# Mutating a minibinder against a Streptomyces endonuclease VII domain-containing protein

The target is an endonuclease VII domain-containing protein from Streptomyces.

Target sequence: MAPRYLPRPWIGPLPERWPEERIPIWYAWWRLHDIQDGTCATCSAPAYAIDHDHHTGLVRGLLCVSCNKREGTCRRRAQEGTHPGRPCFQAYWDDPPAAPLRWMHGKSSLSAA

Starting binder: MSEKEILIEAFLSFVIIKINNFLFFVEEKLKKKKKGGGDADEDIKEAFENLMSMIITSLKELLEELKKQ

Folding the sequences together gives this model.
């Protein structure tokens, strides 16, 4: 489920911090992409979507297309108590790559907490 | 590359990635419905509108940032 084009245009170092409170989603995506070496936080597939904790609003990292869907299913089942065995994304939820950034997900952008 | 060129390239590369993701979404919707059921068309329209809104918002934010120096 990777994007059709996998261009790796060299992108020079972006600023480590965005100077304004409202963080553009494209900047956040590339910063997370660098942190995760271009791959999904839970597997080796190309990074795709910004994931966030629906309870706290905190950004967690980038997930590939497949893991983004599976995370949602796993989370719903764990919340309902219907997940067989331990939730498959528990390790990621406990220590996601973006945790040190403390970015809050907004409707169409992010903000520093 | 200058800082401005880096920001422009990062933005454009992100937009290309999101457009490719949208095209994949369209293909999956059309494949599942085969005949283009009414719900598939509405899902595609909504995804397109969300994509355009995100691109426009992100572009405006980038233009504001580029005006600094």
């Amino acid at each position: 489920m990777a994007p059709r084009y996998l261009p790796r245009p060299w992108i020079g170092p972006l600023p480590e911090r965005w100077p304004e409170e409202r963080i553009p989603i494209w900047y956040a995506w590339w910063r997370l992409h660098d942190i995760q070496d271009g791959t999904c936080a839970t597997c080796s597939a190309p990074a795709y979507a910004i994931d966030h904790d629906h309870h706290t609003g905190l950004v967690r990292g980038l997930l590939c297309v497949s893991c983004n869907k599976r995370e949602g299913t796993c989370r719903r089942r764990a919340q309902e108590g219907t997940h067989p065995g331990r939730p498959c994304f528990q390790a990621y939820w406990d220590d996601p790559p973006a945790a040190p950034l403390r970015w809050m997900h907004g409707k169409s952008s992010l903000s520093a907490a | 590359m200058s800082e401005k060129e880096i920001l422009i390239e990062a933005f454009l590369s992100f937009v290309i990635i999101k457009i490719n993701n949208f095209l994949f979404f369209v293909e999956e919707k059309l494949k599942k419905k085969k005949k283009g059921g009414g719900d598939a068309d509405e899902d595609i329209k909504e995804a397109f509108e969300n994509l355009m809104s995100m691109i426009i918002t992100s572009l405006k934010e980038l233009l504001e940032e580029l005006k600094k120096q």

All structures and outcomes here are computed predictions, and none is a measurement.

## The first helix and the target's tryptophans

Round 1 puts Leu7Lys and Glu9Asp into the starting binder, the initial working design, and the variant ranks far lower. Binder Leu7 rests against target Trp26, while Glu9 only grazes target Pro9 and Trp10. The variant cannot be placed reliably on the target, so its contacts are unknown. Burying a charge against Trp26 may be costly, though the two mutations are not separated.

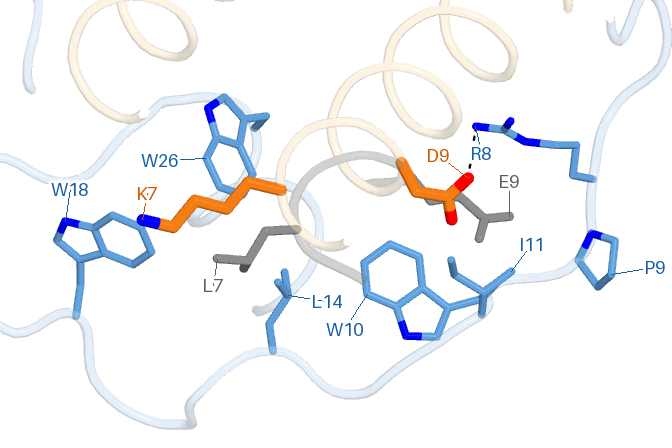
Leu7Lys and Glu9Asp near target Pro9, Trp10 and Trp26, with old side chains in gray, new ones in orange and target residues in blue. Dashes in these pictures mark polar contacts in a single prediction; some don't hold up in repeat predictions, and the text doesn't count them.

Round 2 combines Ile6Arg, Glu9Gln and Glu27Phe, and predicted affinity falls steeply. In the working design, binder Ile6 lies on target Gly12, and binder Glu27 forms a salt bridge with target Arg4. Phenylalanine cannot keep that charge pair, and arginine may suit the Gly12 loop poorly. With no dependable model of the new complex, both explanations are tentative.

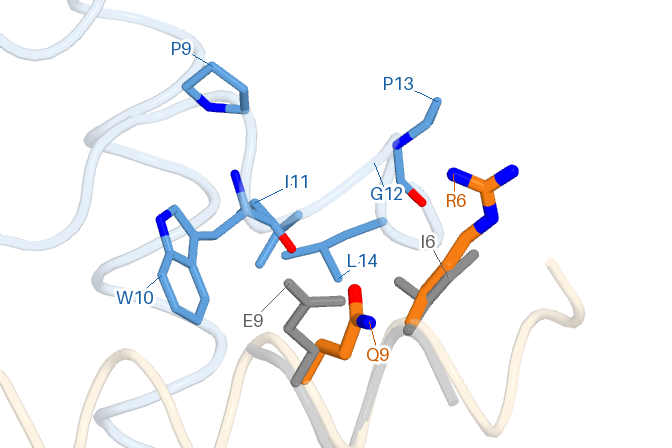
Ile6Arg and Glu9Gln beside the target loop from Pro9 to Leu14.

With Phe14Tyr and Glu28Met, round 3 ranks about the same, and the working design stays. Binder Phe14 sits among target Ile25, Trp26, Trp29 and Trp30. Tyrosine keeps all but Trp30, which suggests that either aromatic ring can cover this hydrophobic patch. Binder position 28 goes from no lasting contact to brushing target Met1.

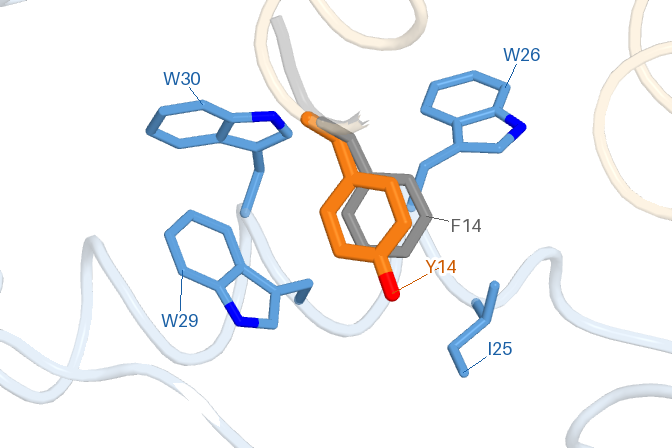
Phe14Tyr among target Ile25, Trp26, Trp29 and Trp30.

Round 4 tries Phe24Lys, Glu27Gln and Ser58Asp, a set strongly disfavored by the calculation. It removes the ring that binder Phe24 lays against target Met1 and the charge that binder Glu27 offers target Arg4. On the binder's second helix, it adds an acid where Ser58 skims target Ile25 and Trp26. Charges beside hydrophobic groups could be the trouble, but no trustworthy pose emerges to show it.

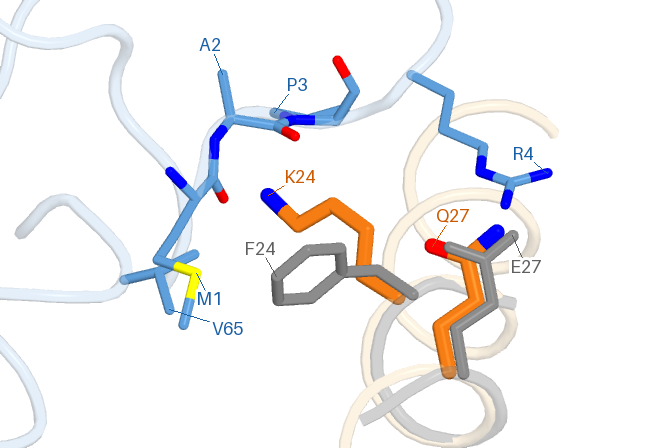
Phe24Lys and Glu27Gln near target Met1 and Arg4, with the variant overlaid on the working design's pose.

## The target's proline-rich loop and neighboring helix

Round 5 introduces Ile6Trp, Ala10Leu and Thr57Gln, and the variant is predicted to bind better. Where isoleucine meets only target Gly12, binder Trp6 spreads over target Trp10, Ile11, Gly12 and Tyr27 and hydrogen-bonds to the Trp10 backbone. Binder Leu10 keeps alanine's contact with target Trp26 and its backbone hydrogen bond to Trp30, and adds packing against target Pro9, Tyr27 and Trp30.

The larger side chains probably fill space between the target's loop and helix. However, binder Gln57 also reaches target Ser108, and binder Glu3 gains a salt bridge to target Arg17, so no single mutation can take the credit. All three enter the working design.

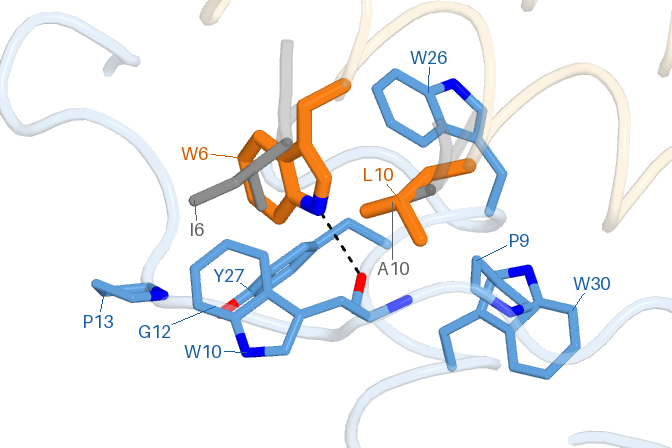
Ala10Leu and Ile6Trp with target Pro9, Trp10, Gly12, Trp26, Tyr27 and Trp30.

Leu10Val and Gln57Met, in round 6, are expected to hurt and are dropped. Binder Val10 still touches target Pro9, Trp26 and Trp30, but trades Tyr27 for Ile11. Binder Met57 gives up glutamine's contact with target Ser108. The shorter valine may fill the space less well, although the change at position 57 could matter too.

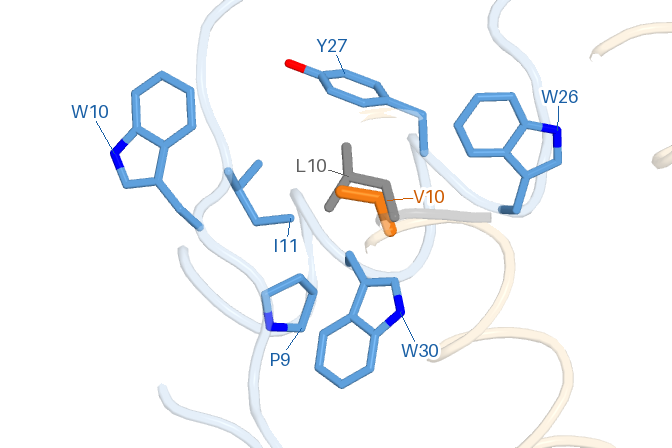
Leu10Val among target Pro9, Ile11, Trp26, Tyr27 and Trp30.

Round 7 pairs Leu10Ala with Glu65Gln and ranks far lower. Alanine lacks the bulk that binder Leu10 sets against target Pro9, Tyr27 and Trp30, and glutamine cannot reproduce the salt bridge from binder Glu65 to target Arg17. The calculation finds no convincing placement. Since the starting binder docks with alanine at position 10, that reversal may be only part of the explanation.

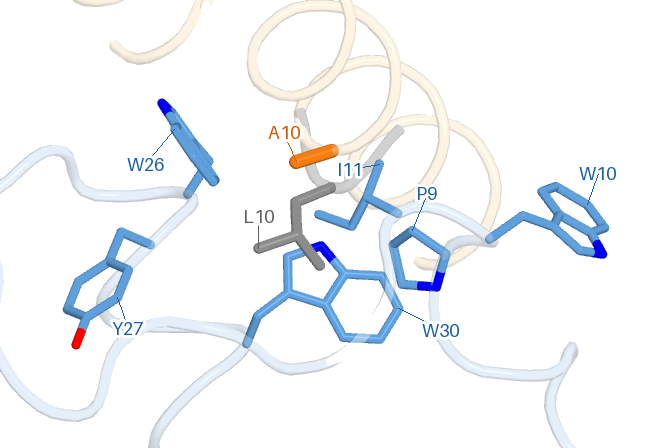
Leu10Ala facing target Pro9, Trp26, Tyr27 and Trp30.

In round 8, Trp6Lys and Gln57Phe give a variant predicted to bind much worse. Its position on the target is uncertain. A flexible, charged lysine is probably a poor substitute for the broad ring of binder Trp6 along target Trp10 to Gly12. Phenylalanine also brings a bulky nonpolar group to where binder Gln57 meets target Ser108.

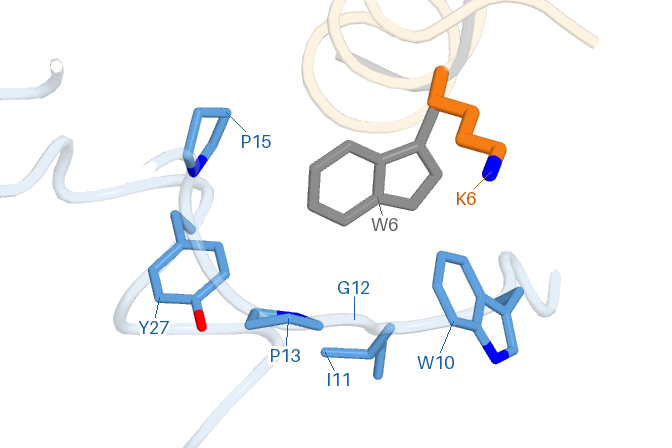
Trp6Lys near target Trp10, Gly12 and Tyr27, with the variant overlaid on the working design's pose.

Round 9 makes Ile16Gln, Ile17Phe and Phe24Asn, and predicted affinity falls. Binder position 16 shifts from target Pro7 to Leu6. Binder Phe17 stays on target Trp29 and Trp30 but exchanges Leu6 for His33. Binder Asn24 loses the contact with target Met1, and binder Asn21 leaves target Tyr48. The lost packing may outweigh whatever the new ring adds, and none of the mutations is kept.

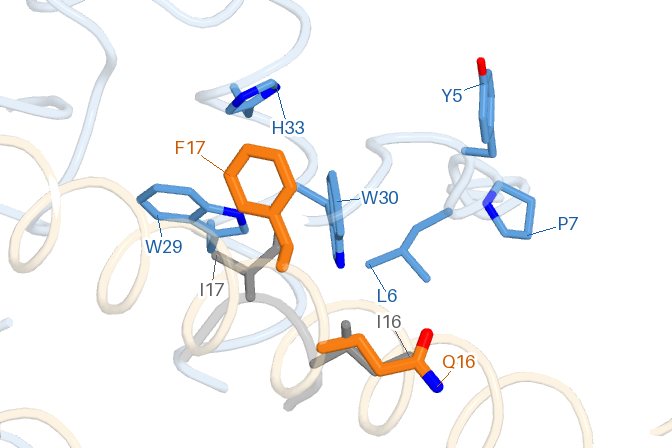
Ile17Phe and Ile16Gln near target Leu6, Pro7, Trp29, Trp30 and His33.

Round 10 brings Trp6Gln and Phe11Leu, which the calculation disfavors. Binder Gln6 hydrogen-bonds to the backbone of target Ile11 and Pro13 and touches Pro15, but lacks tryptophan's packing across target Trp10, Ile11, Gly12 and Tyr27. Binder Leu11 meets target Trp26, as phenylalanine does. The new hydrogen bonds seem not to repay the lost ring surface, though the smaller residue at position 11 may contribute.

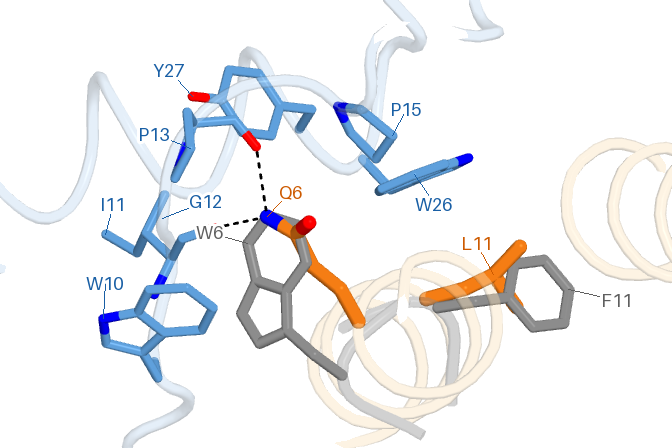
Trp6Gln and Phe11Leu with target Ile11, Pro13, Pro15, Trp26 and Tyr27.

Trp6Phe and Glu65Met follow in round 11, and the pair ranks far below the working design. Phenylalanine is aromatic, but it is smaller than tryptophan and has no ring NH to donate to the target Trp10 backbone. Methionine removes the charge pairing binder Glu65 with target Arg17. Either loss could explain why no reliable complex is modelled.

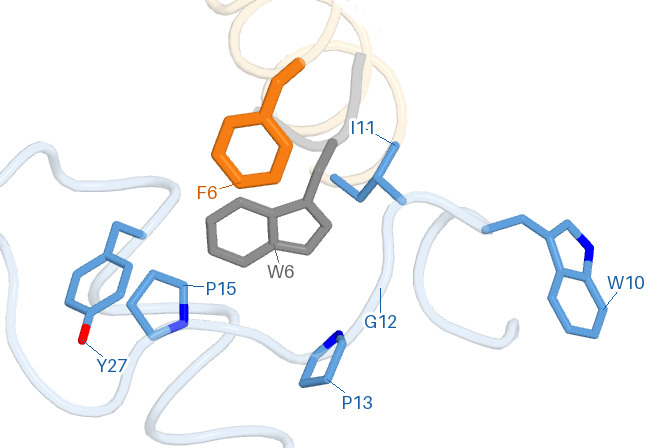
Trp6Phe beside target Trp10, Ile11, Gly12 and Tyr27.

Round 12, with Glu9Asp and Ser13Arg, is predicted to bind worse. Binder Ser13 nestles against target Pro7, Pro9 and Trp30, and arginine keeps the latter two while hydrogen-bonding to the Pro7 backbone. Binder Asp9 loses a faint contact with target Pro9. Elsewhere, binder Ile17 leaves target Leu6 and binder Glu61 loses its hydrogen bond to target Ser108, so making room for arginine may disturb the fit.

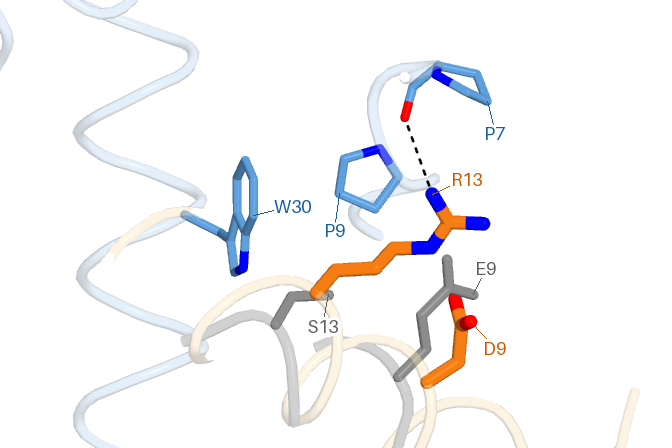
Ser13Arg and Glu9Asp next to target Pro7, Pro9 and Trp30.

Round 13 combines Trp6Phe, Ile17Val and Glu27Lys, which together are expected to hurt badly. No credible pose is found. The variant shrinks both binder Trp6, on the target loop, and binder Ile17, on target Leu6, Trp29 and Trp30. Binder Glu27 has no stable contact in the working design. A second steep fall with Phe6 casts suspicion on that mutation without isolating it.

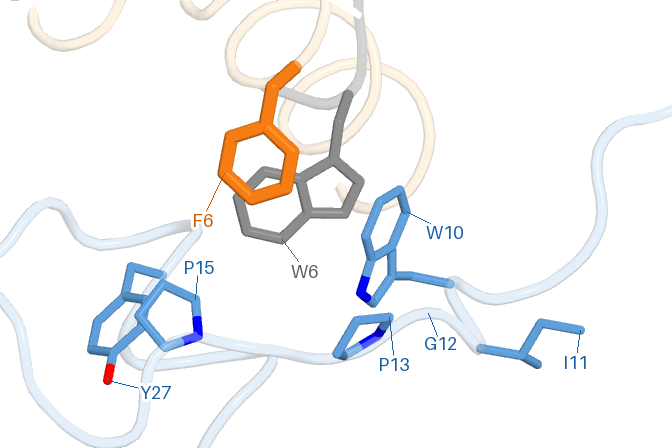
Trp6Phe with target Trp10, Gly12, Pro15 and Tyr27.

After Trp6Glu and Ser13Gln in round 14, predicted affinity falls sharply. Glutamate replaces a large ring with a charge that is costly to remove from water, and glutamine may crowd the spot where binder Ser13 meets target Pro7, Pro9 and Trp30. These are inferences from the old contacts, as the new complex is unresolved. The working design remains that of round 5.

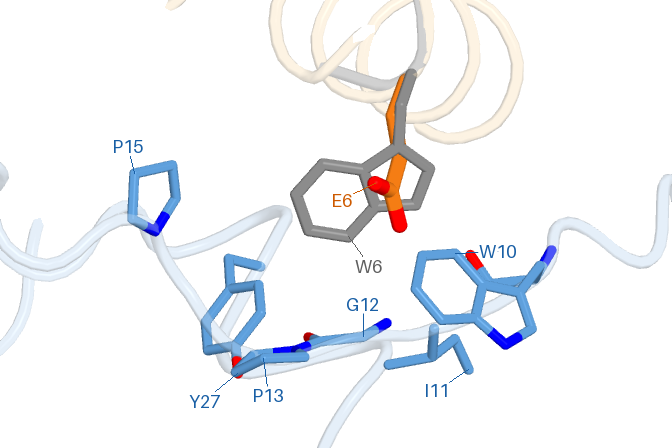
Trp6Glu near target Trp10, Gly12 and Tyr27, with the variant superimposed on the working design's pose.

## The surfaces around target Trp29, Tyr48 and Arg17

Round 15 tries Ile17Glu and Gln69His, and the variant ranks higher. Binder Glu17 drops isoleucine's contact with target Leu6 but stays against Trp29 and Trp30, presumably through its methylene groups. At the binder's end, His69 touches target Arg17 more lightly than glutamine does. These local changes do not explain the gain.

A small shift of the binder might. Its Phe24 now meets target Pro46, and the backbones of its Leu7 and Ala47 gain hydrogen bonds to target Trp26 and Tyr48, respectively. Both mutations are carried forward.

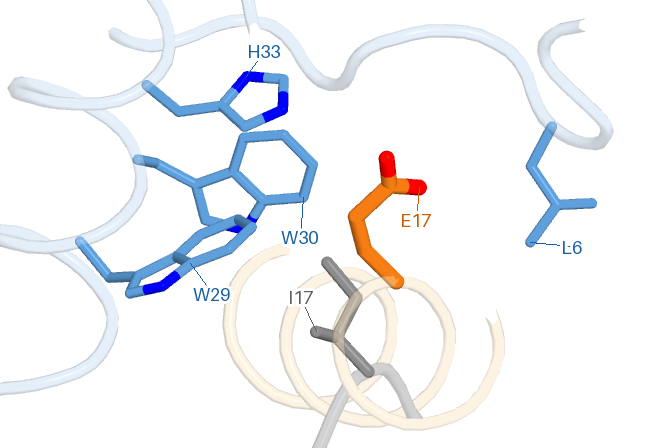
Ile17Glu among target Leu6, Trp29, Trp30 and His33.

Phe25Gly and Asn50Leu make up round 16 and are heavily disfavored by the calculation. Glycine erases the packing of binder Phe25 on target Val65, and binder Leu50 only skims target Tyr48, where asparagine sits closely. Contacts farther away also go, including the backbone hydrogen bond from binder Leu7 to target Trp26. Glycine tends to destabilize helices, so the cost may extend beyond the missing ring.

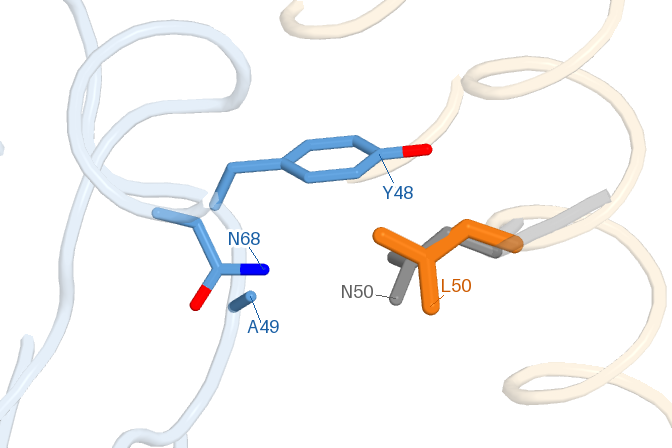
Asn50Leu near target Tyr48, Ala49 and Asn68.

Round 17 introduces Glu3Trp and His69Tyr, leaving predicted affinity essentially unchanged. Binder Trp3 keeps the contact with target Pro15 and adds Trp18, while binder Tyr69 loses a marginal contact with target Arg17. Extra aromatic surface at this edge appears to offer little, unless the two effects cancel. Neither mutation is kept.

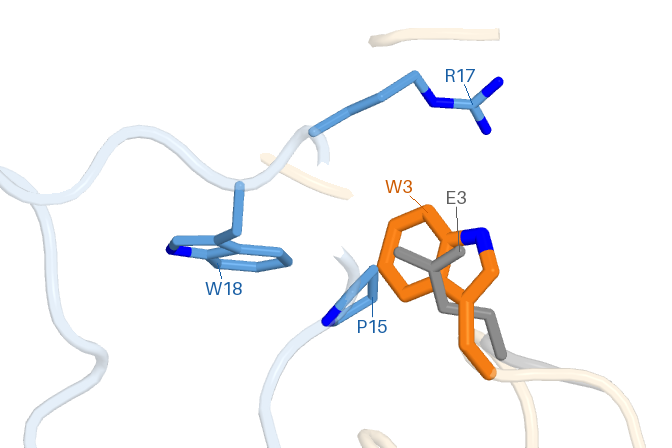
Glu3Trp beside target Pro15, Arg17 and Trp18.

Round 18 pairs Leu7Gln with Asn21Ile, and predicted affinity rises. Binder Ile21 gives up asparagine's hydrogen bond to the backbone of target Ala47, keeps target Pro46 and Tyr48, and adds Trp29. A nonpolar side chain plausibly suits this cluster of rings. Binder Gln7 stays on target Trp18 and hydrogen-bonds to Trp26, replacing leucine's packing and backbone bond there. Binder Trp6 also gains target Trp18, and binder Phe14 picks up target Ile25. Both mutations join the working design, with their separate shares unknown.

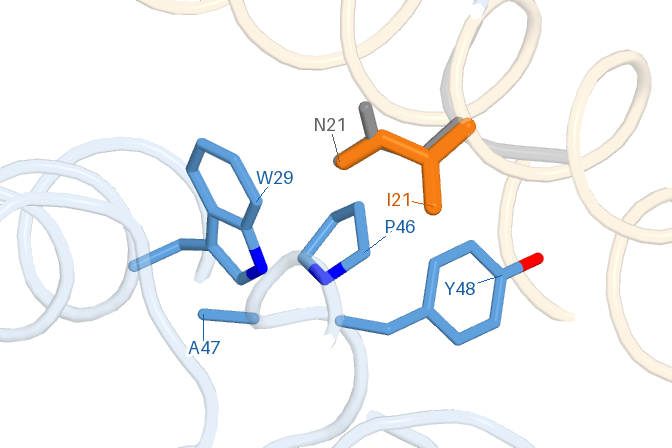
Asn21Ile with target Trp29, Pro46, Ala47 and Tyr48.

## The whole interface

The round 18 design is the best overall and ranks far higher than the start, with a confidently predicted interface. It carries Ile6Trp, Leu7Gln, Ala10Leu, Ile17Glu, Asn21Ile, Thr57Gln and Gln69His.

Final binder: MSEKEWQIELFLSFVIEKINIFLFFVEEKLKKKKKGGGDADEDIKEAFENLMSMIIQSLKELLEELKKH

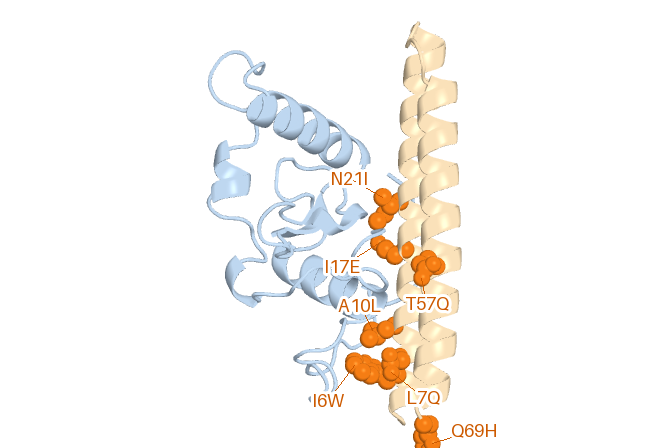
The final complex, with the target in pale blue, the binder in pale orange and side chains that differ from the start as orange spheres.

The predictions favor a first helix that covers the target's aromatic surface with large hydrophobic side chains. Since every round changes several residues, each positional preference is an inference. The central ones are tryptophan at binder position 6, offering both a broad ring and a hydrogen bond to the target loop, and leucine at 10, reaching target Trp26, Tyr27 and Trp30. Binder Phe11, an aromatic ring at 14, Ile21, Phe24 and Phe25 continue this face toward target Pro46, Tyr48 and Val65.

Polar residues are favored in particular places: a small serine at binder position 13, glutamine at 7 to bond with target Trp26, and glutamate at 17, which pairs with target Arg4 in the final model. Around the rim, binder Glu3 and Glu65 pair with target Arg17, and binder Asp43 and Glu46 with target Lys69.

The calculation disfavors combinations that replace binder Trp6, shorten Leu10, enlarge Ser13, put lysine at 7, strip the rings from 24 or 25, or neutralize Glu65. It tends to favor keeping the hydrophobic face filled, with acidic side chains at its edges to meet the target's positive charges.